Target, a MarR family DNA-binding transcriptional regulator from Actinomycetes: MSIAKSGRERPGADAAADPMAQWPTGRLLSTASRLVEHAWGDALDELGLTHAGLIVLHFLEAGPLSQTDLAARARVEDQTMSRTLERLQREGYVTRGQDPLDRRRRIVSITPDGVAVWRQARTLEADVFPEIPNGESFRAVLLSIIQSSSAKRWAP

Starting design, a 73-residue minibinder: SEIKEFLREFMEEYPDHGAFLYFDLYSLWEELVASGDEAYEEMIELIEEVLQMMTQWFFEYSERERRRKGFGQ

Predicted complex (target, then binder):
């Protein structure tokens, strides 16, 4: 009798055995988004990168820059930029040296490890997102929710 | 202005997602500038303002996280 179909013919019993299946869709969405965000944050921390550090590596991708130029581009104080660079240097992602044309200037260069970690970070969003079935349909649903919610938020 | 307020709220709740959004927006900026099409001038200026706001926000966030982690140790 325990193998009878009564359990499968009782939707409430199936829902009770899997309590998340009964959550409202919005709660599931909020839960999934926080778990994915957490996974991204953990991955970035494991690489030893701050968000400011990512921006600095992006600026340096095209070539070396002075610390003053980096601070000017970011529109932050030199001391703030110096702390970001100190962390990047400690992780081995940048080096700081003298400008051969002006020995008083500090020139910041990205290292091979810095280039590698920057390339890895660029794909991190996709790398940590779980594989899901019917991905294109899922994207369409998410876009529909976003479009509908945006219209309500910005409507008079 | 509404887009900037939305992005500040988004980054506060999703700072790691915000970093990827920053780089996507930067890529769009590069594409529009490279086009040379004057029709995009106002959009380019808006994107530059947004990128600058996000840059400053991420530096502030990184400093906030540094103090929190150092204080919590």
């Amino acid at each position: 009798m325990s193998i009878a179909k009564s359990g499968r013919e009782r939707p409430g019993a199936d829902a009770a055995a899997d309590p998340m299946a009964q959550w409202p869709t919005g709660r599931l969405l909020s839960t999934a988004s926080r778990l994915v965000e957490h996974a991204w944050g953990d991955a970035l921390d494991e690489l030893g990168l701050t968000h400011a550090g990512l921006i600095v590596l992006h600026f340096l991708e095209a070539g070396p820059l002075s610390q003053t130029d980096l601070a000017a581009r970011a529109r932050v104080e030199d001391q703030t930029m110096s702390r970001t660079l100190e962390r990047l240097q400690r992780e081995g992602y940048v080096t700081r040296g003298q400008d051969p044309l002006d020995r008083r200037r500090r020139i910041v260069s990205i290292t091979p490890d810095g280039v590698a970690v920057w390339r890895q970070a660029r794909t991190l969003e996709a790398d940590v997102f779980p594989e899901i079935p019917n991905g294109e349909s899922f994207r369409a649903v998410l876009l529909s929710i976003i479009q509908s919610s945006s219209a309500k938020r910005w409507a008079p | 202005s509404e887009i900037k307020e939305f992005l500040r709220e988004f980054m506060e709740e999703y700072p790691d997602h915000g970093a990827f959004l920053y780089f996507d927006l930067y890529s769009l900026w590069e594409e529009l500038v490279a086009s040379g099409d004057e029709a995009y001038e106002e959009m380019i200026e808006l994107i530059e303002e947004v990128l600058q706001m996000m840059t400053q926000w991420f530096f502030e966030y990184s400093e906030r996280e540094r103090r929190r982690k150092g204080f919590g140790q």

The site is mostly helical. The binder's second helix lies against target Glu37, Trp40, His51 and His58, while its third covers a nonpolar patch around target Ala52, Ala74 and Val76 and forms salt bridges with target Asp45 and Arg83. All structures and binding outcomes here are predicted, and none is measured. Substitutions refer to the binder, and each round starts from the best design so far, called the parent sequence.

## Round 1: F23T

F23T replaces a ring that rests against target Leu54, His58 and Trp118. Predicted affinity is lower, so the parent sequence stays. Threonine touches target Trp118 and Arg122 but seems too short to cover Leu54 and His58.

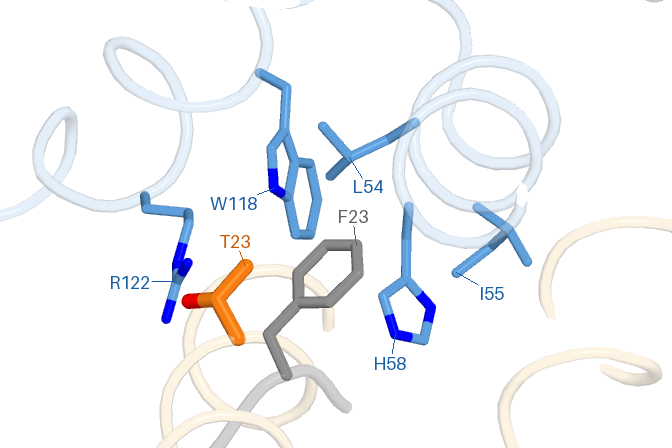
F23T near target Leu54, His58 and Trp118, with the old side chain gray, the new one orange and target residues blue. Only one of the repeated predictions is pictured each time, with dashes for its possible hydrogen bonds; the discussion ignores those that don't recur across predictions.

## Round 2: Q52V and F59W

Binder Gln52 hydrogen-bonds to target Arg75 and the Ala74 backbone, and binder Phe59 covers the nonpolar patch. With Q52V and F59W, the design is far less likely to bind, by the model. Valine loses both hydrogen bonds, while tryptophan reaches further and bonds to target Thr84. The lost bonds or crowding by the larger ring could be responsible, and neither substitution is kept.

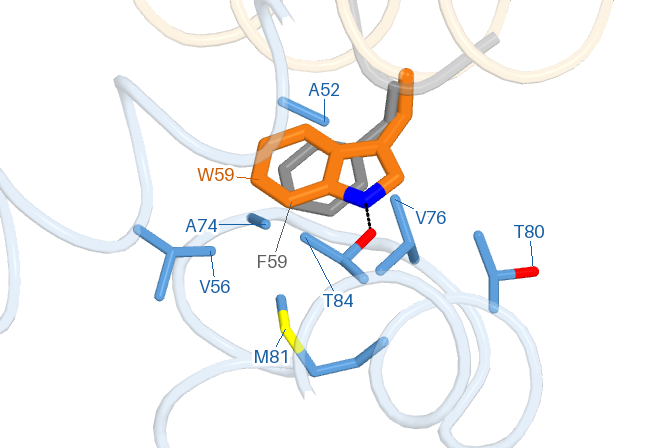
F59W among target Ala52, Val76, Met81 and Thr84.

## Round 3: P15Y and F20N

P15Y changes the start of the second helix, where the backbone bonds to target His51, and F20N removes a ring lying against target Trp40, Leu124 and Glu125. Predicted affinity is far lower, and both are dropped. The variant cannot be placed reliably, so its contacts are unknown. Losing either the proline's rigidity or the ring's nonpolar surface is a plausible cause.

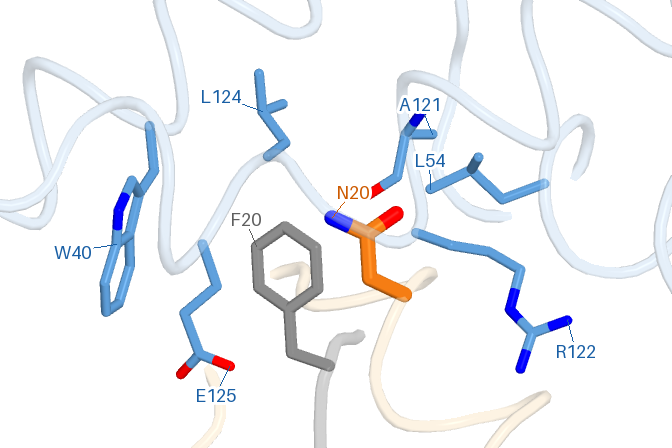
F20N overlaid on the parent's pose, near target Trp40, Leu124 and Glu125.

## Round 4: A19L

A19L enlarges a second-helix residue that only grazes target His51 and Leu54. Predicted affinity is far higher, and this variant becomes the parent sequence. Leucine settles against both residues and target Ile55, probably filling a space that alanine's methyl group leaves open.

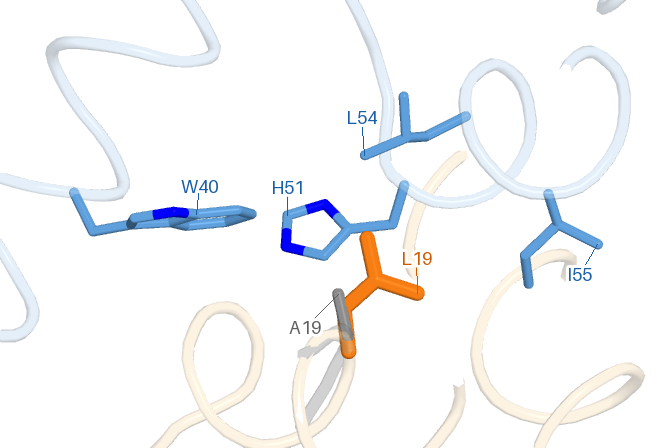
A19L beside target His51, Leu54 and Ile55.

## Round 5: F23Y

F23Y adds a hydroxyl to a ring that now contacts target Leu54, Ile55, His58 and Trp118. By the model, binding is less likely, so phenylalanine stays. Tyrosine keeps target His58 and meets Arg122 but leaves the other three, suggesting that its polar tip fits poorly in these nonpolar surroundings.

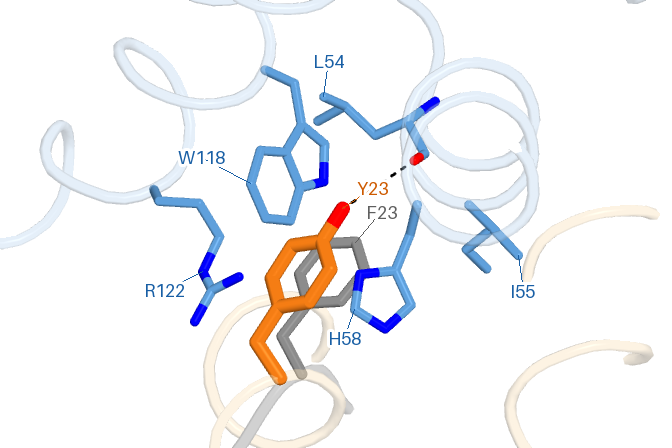
F23Y with target Leu54, Ile55, His58 and Arg122.

## Round 6: Y26Q

Further along the second helix, Y26Q replaces a ring touching target His58 and Phe59. Predicted affinity is about the same, and the parent sequence stands. Glutamine still reaches target His58, so the ring itself appears to add little.

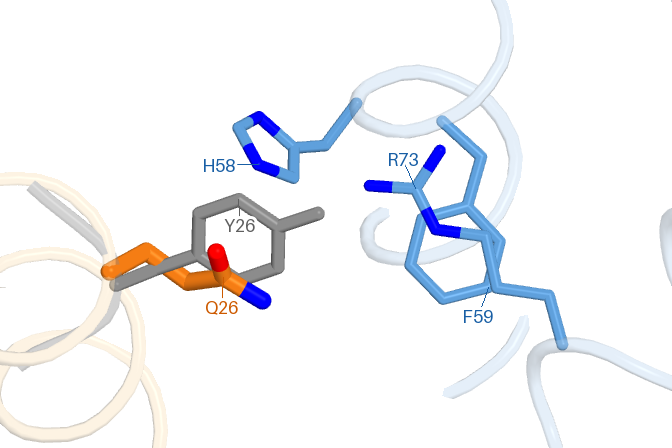
Y26Q near target His58, Phe59 and Arg73.

## Round 7: Y14E and F20L

Y14E alters a loop residue that bonds to target Ser33 and leans on Glu37, while F20L replaces the ring against target Trp40, Leu124 and Glu125. The pair has far lower predicted affinity and is set aside. Glutamate loses the bond and brings a negative charge close to target Glu37, which also loses its hydrogen bonds with binder His17. Leucine misses target Leu124. Repulsion and poorer packing may both contribute.

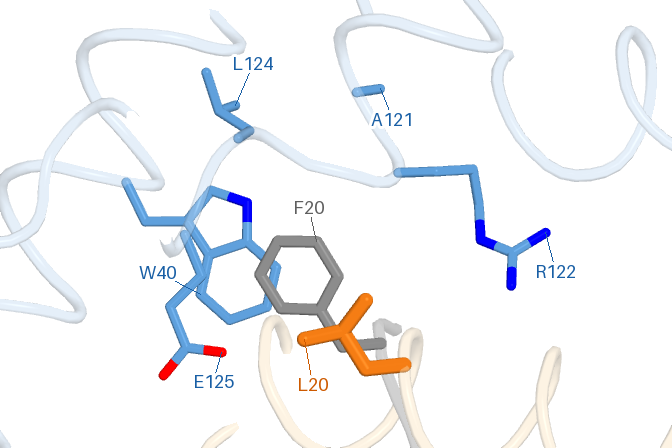
F20L beside target Trp40, Leu124 and Glu125.

## Round 8: P15R and K69E

Binder Pro15 lightly contacts target Glu37 and His51, and binder Lys69 pairs with target Asp45. P15R with K69E makes binding far less likely, by the model, and neither is retained. The salt bridge disappears, arginine only brushes target His51, and binder Tyr14 loses its hold on target Ser33 and Glu37. The proline may help position that loop, but its effect cannot be separated from the charge reversal.

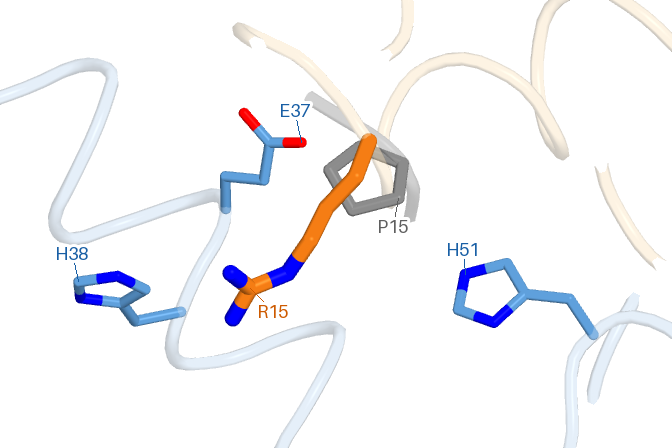
P15R near target Glu37, His38 and His51.

## Round 9: T55L and E63W

On the third helix, T55L changes a residue touching target Ala74, and E63W one that contacts target Thr80 and forms a salt bridge with Arg83. Predicted affinity is lower, leaving the parent sequence in place. Leucine meets target Ile55 and Phe59, and tryptophan lies against target Arg83. This packing apparently fails to repay the loss of the salt bridge and of hydrogen bonds from binder Gln56 and Ser62.

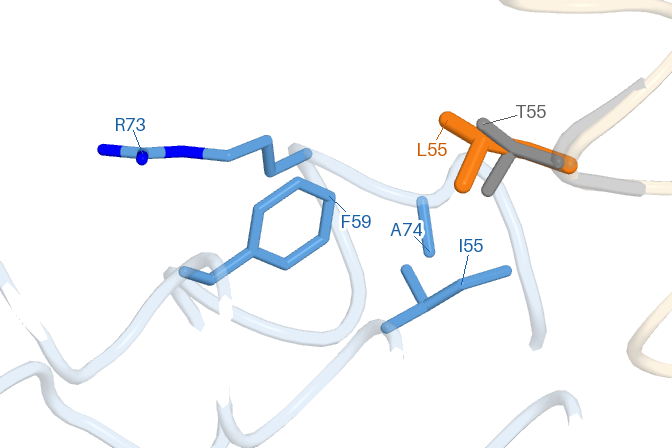
T55L among target Ile55, Phe59 and Ala74.

## Round 10: D16T and F58H

Binder Asp16 bonds to target His51 but sits close to the like charge of target Glu37, and binder Phe58 rests on target His51 and Ile55. With D16T and F58H, predicted affinity is higher, and both join the parent sequence. Threonine hydrogen-bonds to target Glu37 and His51, while histidine preserves the ring's contacts and adds a bond to target His51. Relief of repulsion, the new bonds or both could explain the gain.

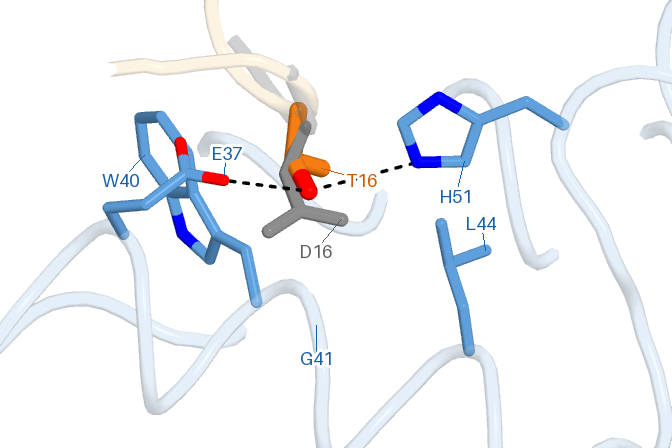
D16T beside target Glu37, Trp40 and His51.

## Round 11: F6V and S62L

F6V shrinks a first-helix residue that skims target Arg153, and S62L removes a hydroxyl bonded to the backbone of target His51 and Ala52. The variant is less likely to bind, by the model, and is dropped. Valine has no lasting contact, and leucine touches target Thr50 but cannot make serine's bonds. Their loss seems the likelier cause.

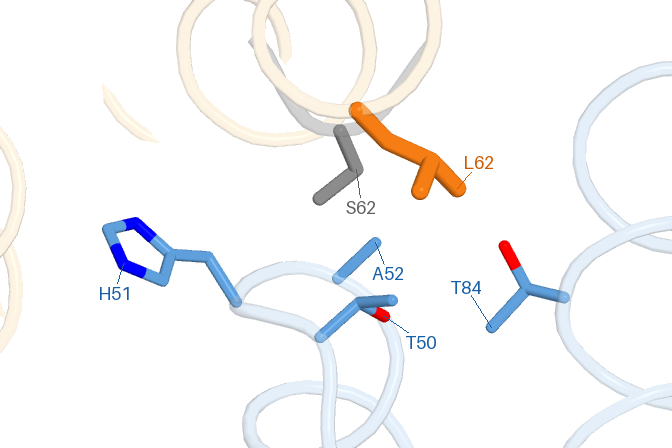
S62L near target Thr50, His51 and Ala52.

## Round 12: F59M

F59M puts a flexible chain in place of the ring covering target Ala52, Ile55, Ala74, Val76 and Met81. Predicted affinity hardly changes, so the parent sequence keeps phenylalanine. Methionine holds target Ala52, Ala74 and Val76, which may be enough of the patch.

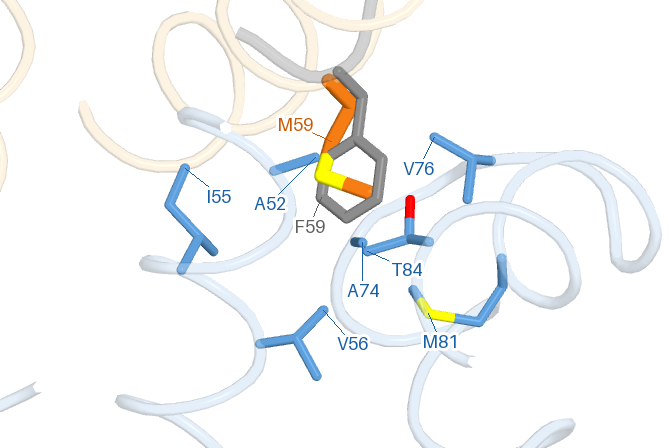
F59M among target Ala52, Ala74, Val76 and Met81.

## Round 13: Q56R

Q56R replaces a glutamine bonded to the backbone of target Arg75. By the model, binding is about as likely as before, and the substitution is not adopted. Arginine makes only glancing contact there, suggesting that the bond is dispensable.

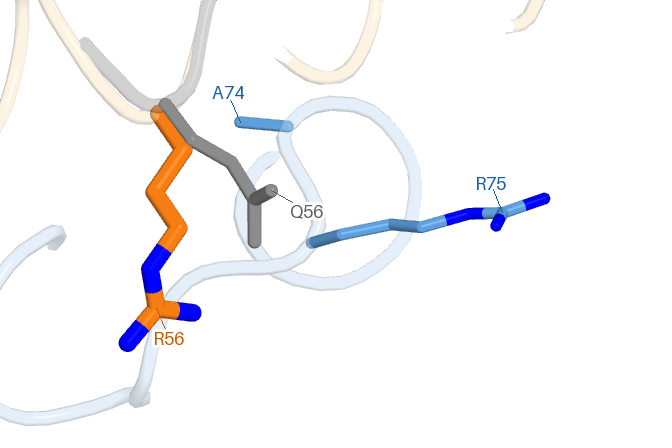
Q56R beside target Ala74 and Arg75.

## Round 14: I3S

I3S changes a first-helix residue with no stable target contact. Predicted affinity stays roughly level, and the parent sequence is unchanged. Serine does not engage the target either. Binder His17 loses some contact with target Glu37, at no evident cost.

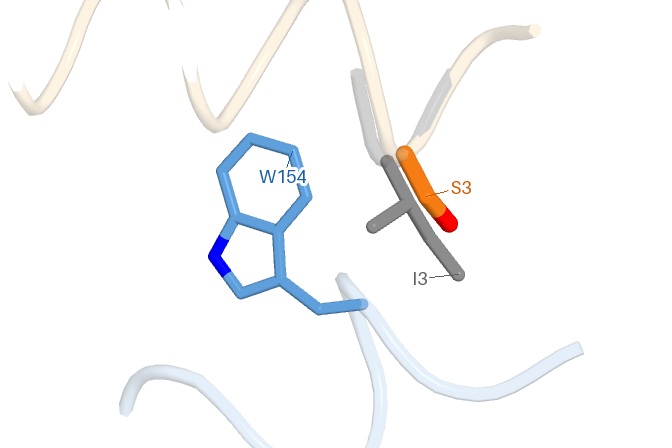
I3S with target Trp154.

## Round 15: D24W and Q56V

Binder Asp24 just reaches target Arg122, and binder Gln56 bonds to the target Arg75 backbone. D24W with Q56V leaves predicted affinity much the same, and neither is carried forward. Tryptophan finds no steady partner and valine only grazes target Ala74 and Arg75, so both positions look peripheral.

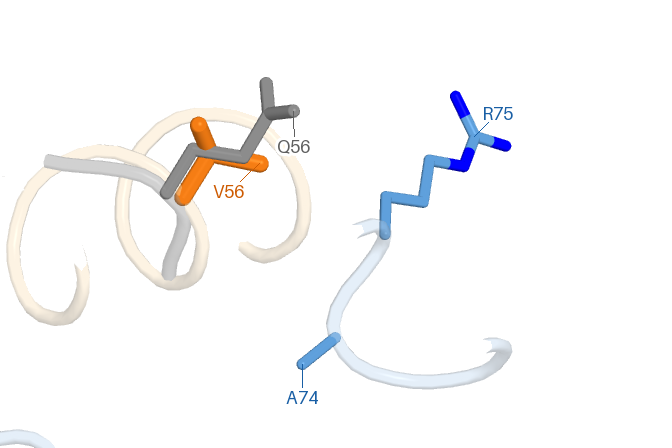
Q56V near target Ala74 and Arg75.

## Round 16: F6D

F6D places an acid where the ring brushes target Arg153. The design is about equally likely to bind, by the model, and the parent sequence remains. Aspartate forms no salt bridge or other stable contact, consistent with a minor role for this position.

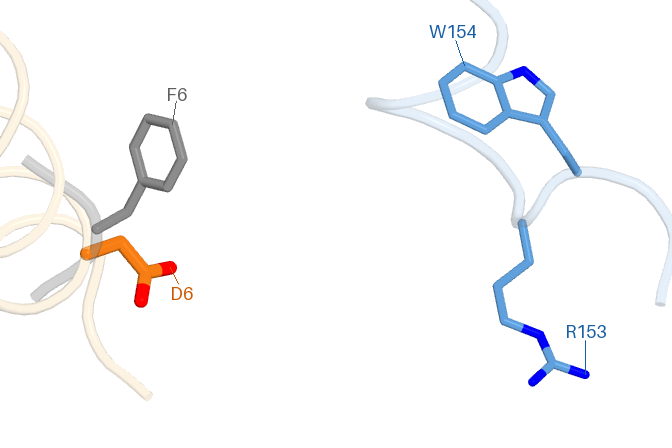
F6D with target Arg153 and Trp154.

## Round 17: L19H and F20I

L19H changes the leucine against target His51 and Ile55, and F20I the neighbouring ring against target Trp40, Leu124 and Glu125. Predicted affinity is far lower, and the pair is discarded. Histidine bonds to the target His51 backbone and touches Leu54 but gives up Ile55, while isoleucine keeps only target Trp40. Binder Thr16 also loses its bond to target His51. Reduced nonpolar packing probably outweighs the new bond.

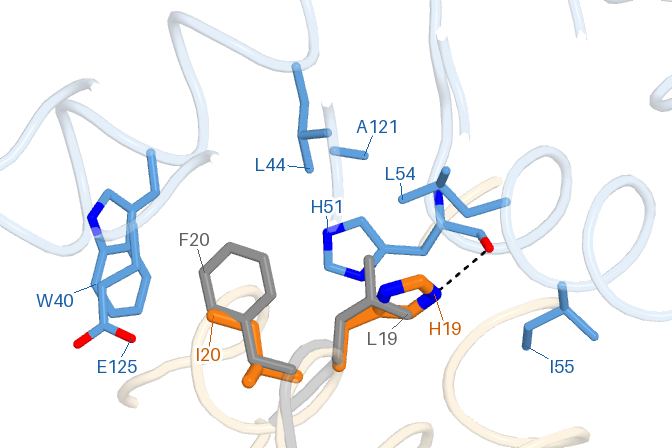
L19H and F20I among target Trp40, His51, Leu54 and Ile55.

## Round 18: Y26K and F59V

Y26K replaces the ring on target His58, and F59V the ring spanning the nonpolar patch. Binding is less likely, by the model, so neither is kept. Lysine still touches target His58, but valine reaches only target Ala52 and Val76. Since binder position 26 tolerates glutamine, the short valine is the stronger suspect, though lysine's charge could also matter.

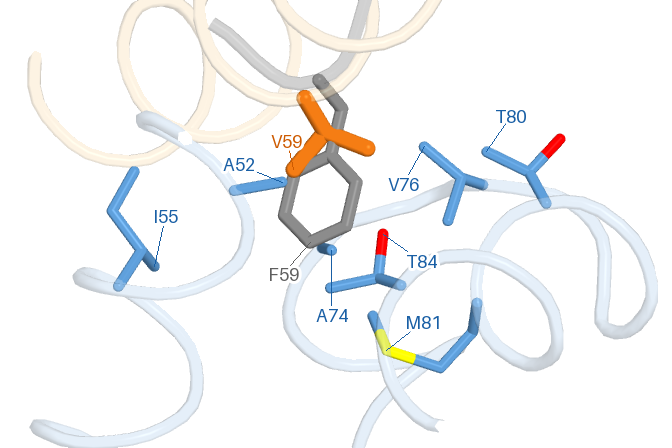
F59V among target Ala52, Ala74, Val76 and Met81.

## The best design and what the target favors

The best design carries A19L, D16T and F58H: SEIKEFLREFMEEYPTHGLFLYFDLYSLWEELVASGDEAYEEMIELIEEVLQMMTQWHFEYSERERRRKGFGQ

Its predicted affinity is far higher than that of the start, and its interface is modelled with confidence.

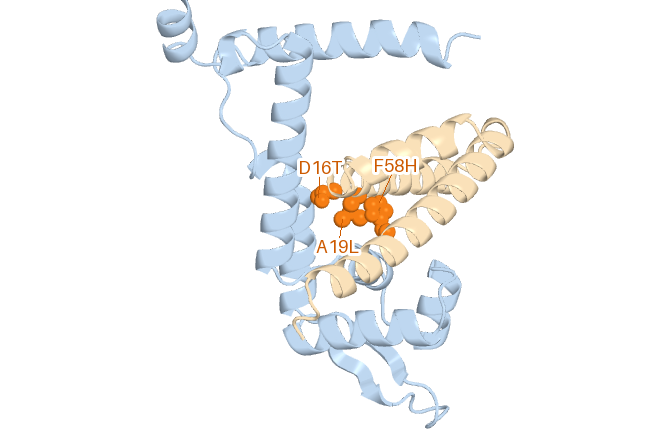
The final complex, with the target pale blue, the binder pale orange and the A19L, D16T and F58H side chains as orange spheres.

The predictions favor a nonpolar core on the binder's second helix. Leucine at 19, against target His51 and Ile55, has the clearest support. Phenylalanine at 23 does better than threonine or tyrosine. Phenylalanine at 20, against target Trp40 and Leu124, also looks important, although it is only ever changed alongside another residue. On the third helix, position 59 suits phenylalanine or methionine, whereas paired substitutions that include valine or tryptophan there fare worse.

Around this core, the predictions favor binder Thr16 and His58 together, both bonded to target His51. On the evidence of paired substitutions, they also favor keeping binder Tyr14 and Pro15, the small hydroxyl of Ser62, and the salt bridges of Glu63 and Lys69. Binder positions 3, 6, 24, 26 and 56 appear more forgiving. The changes to avoid, by the model, are acids facing target Glu37, small or polar side chains in the core, and bulk gained at the cost of a salt bridge or the hydrogen bonds of binder Ser62.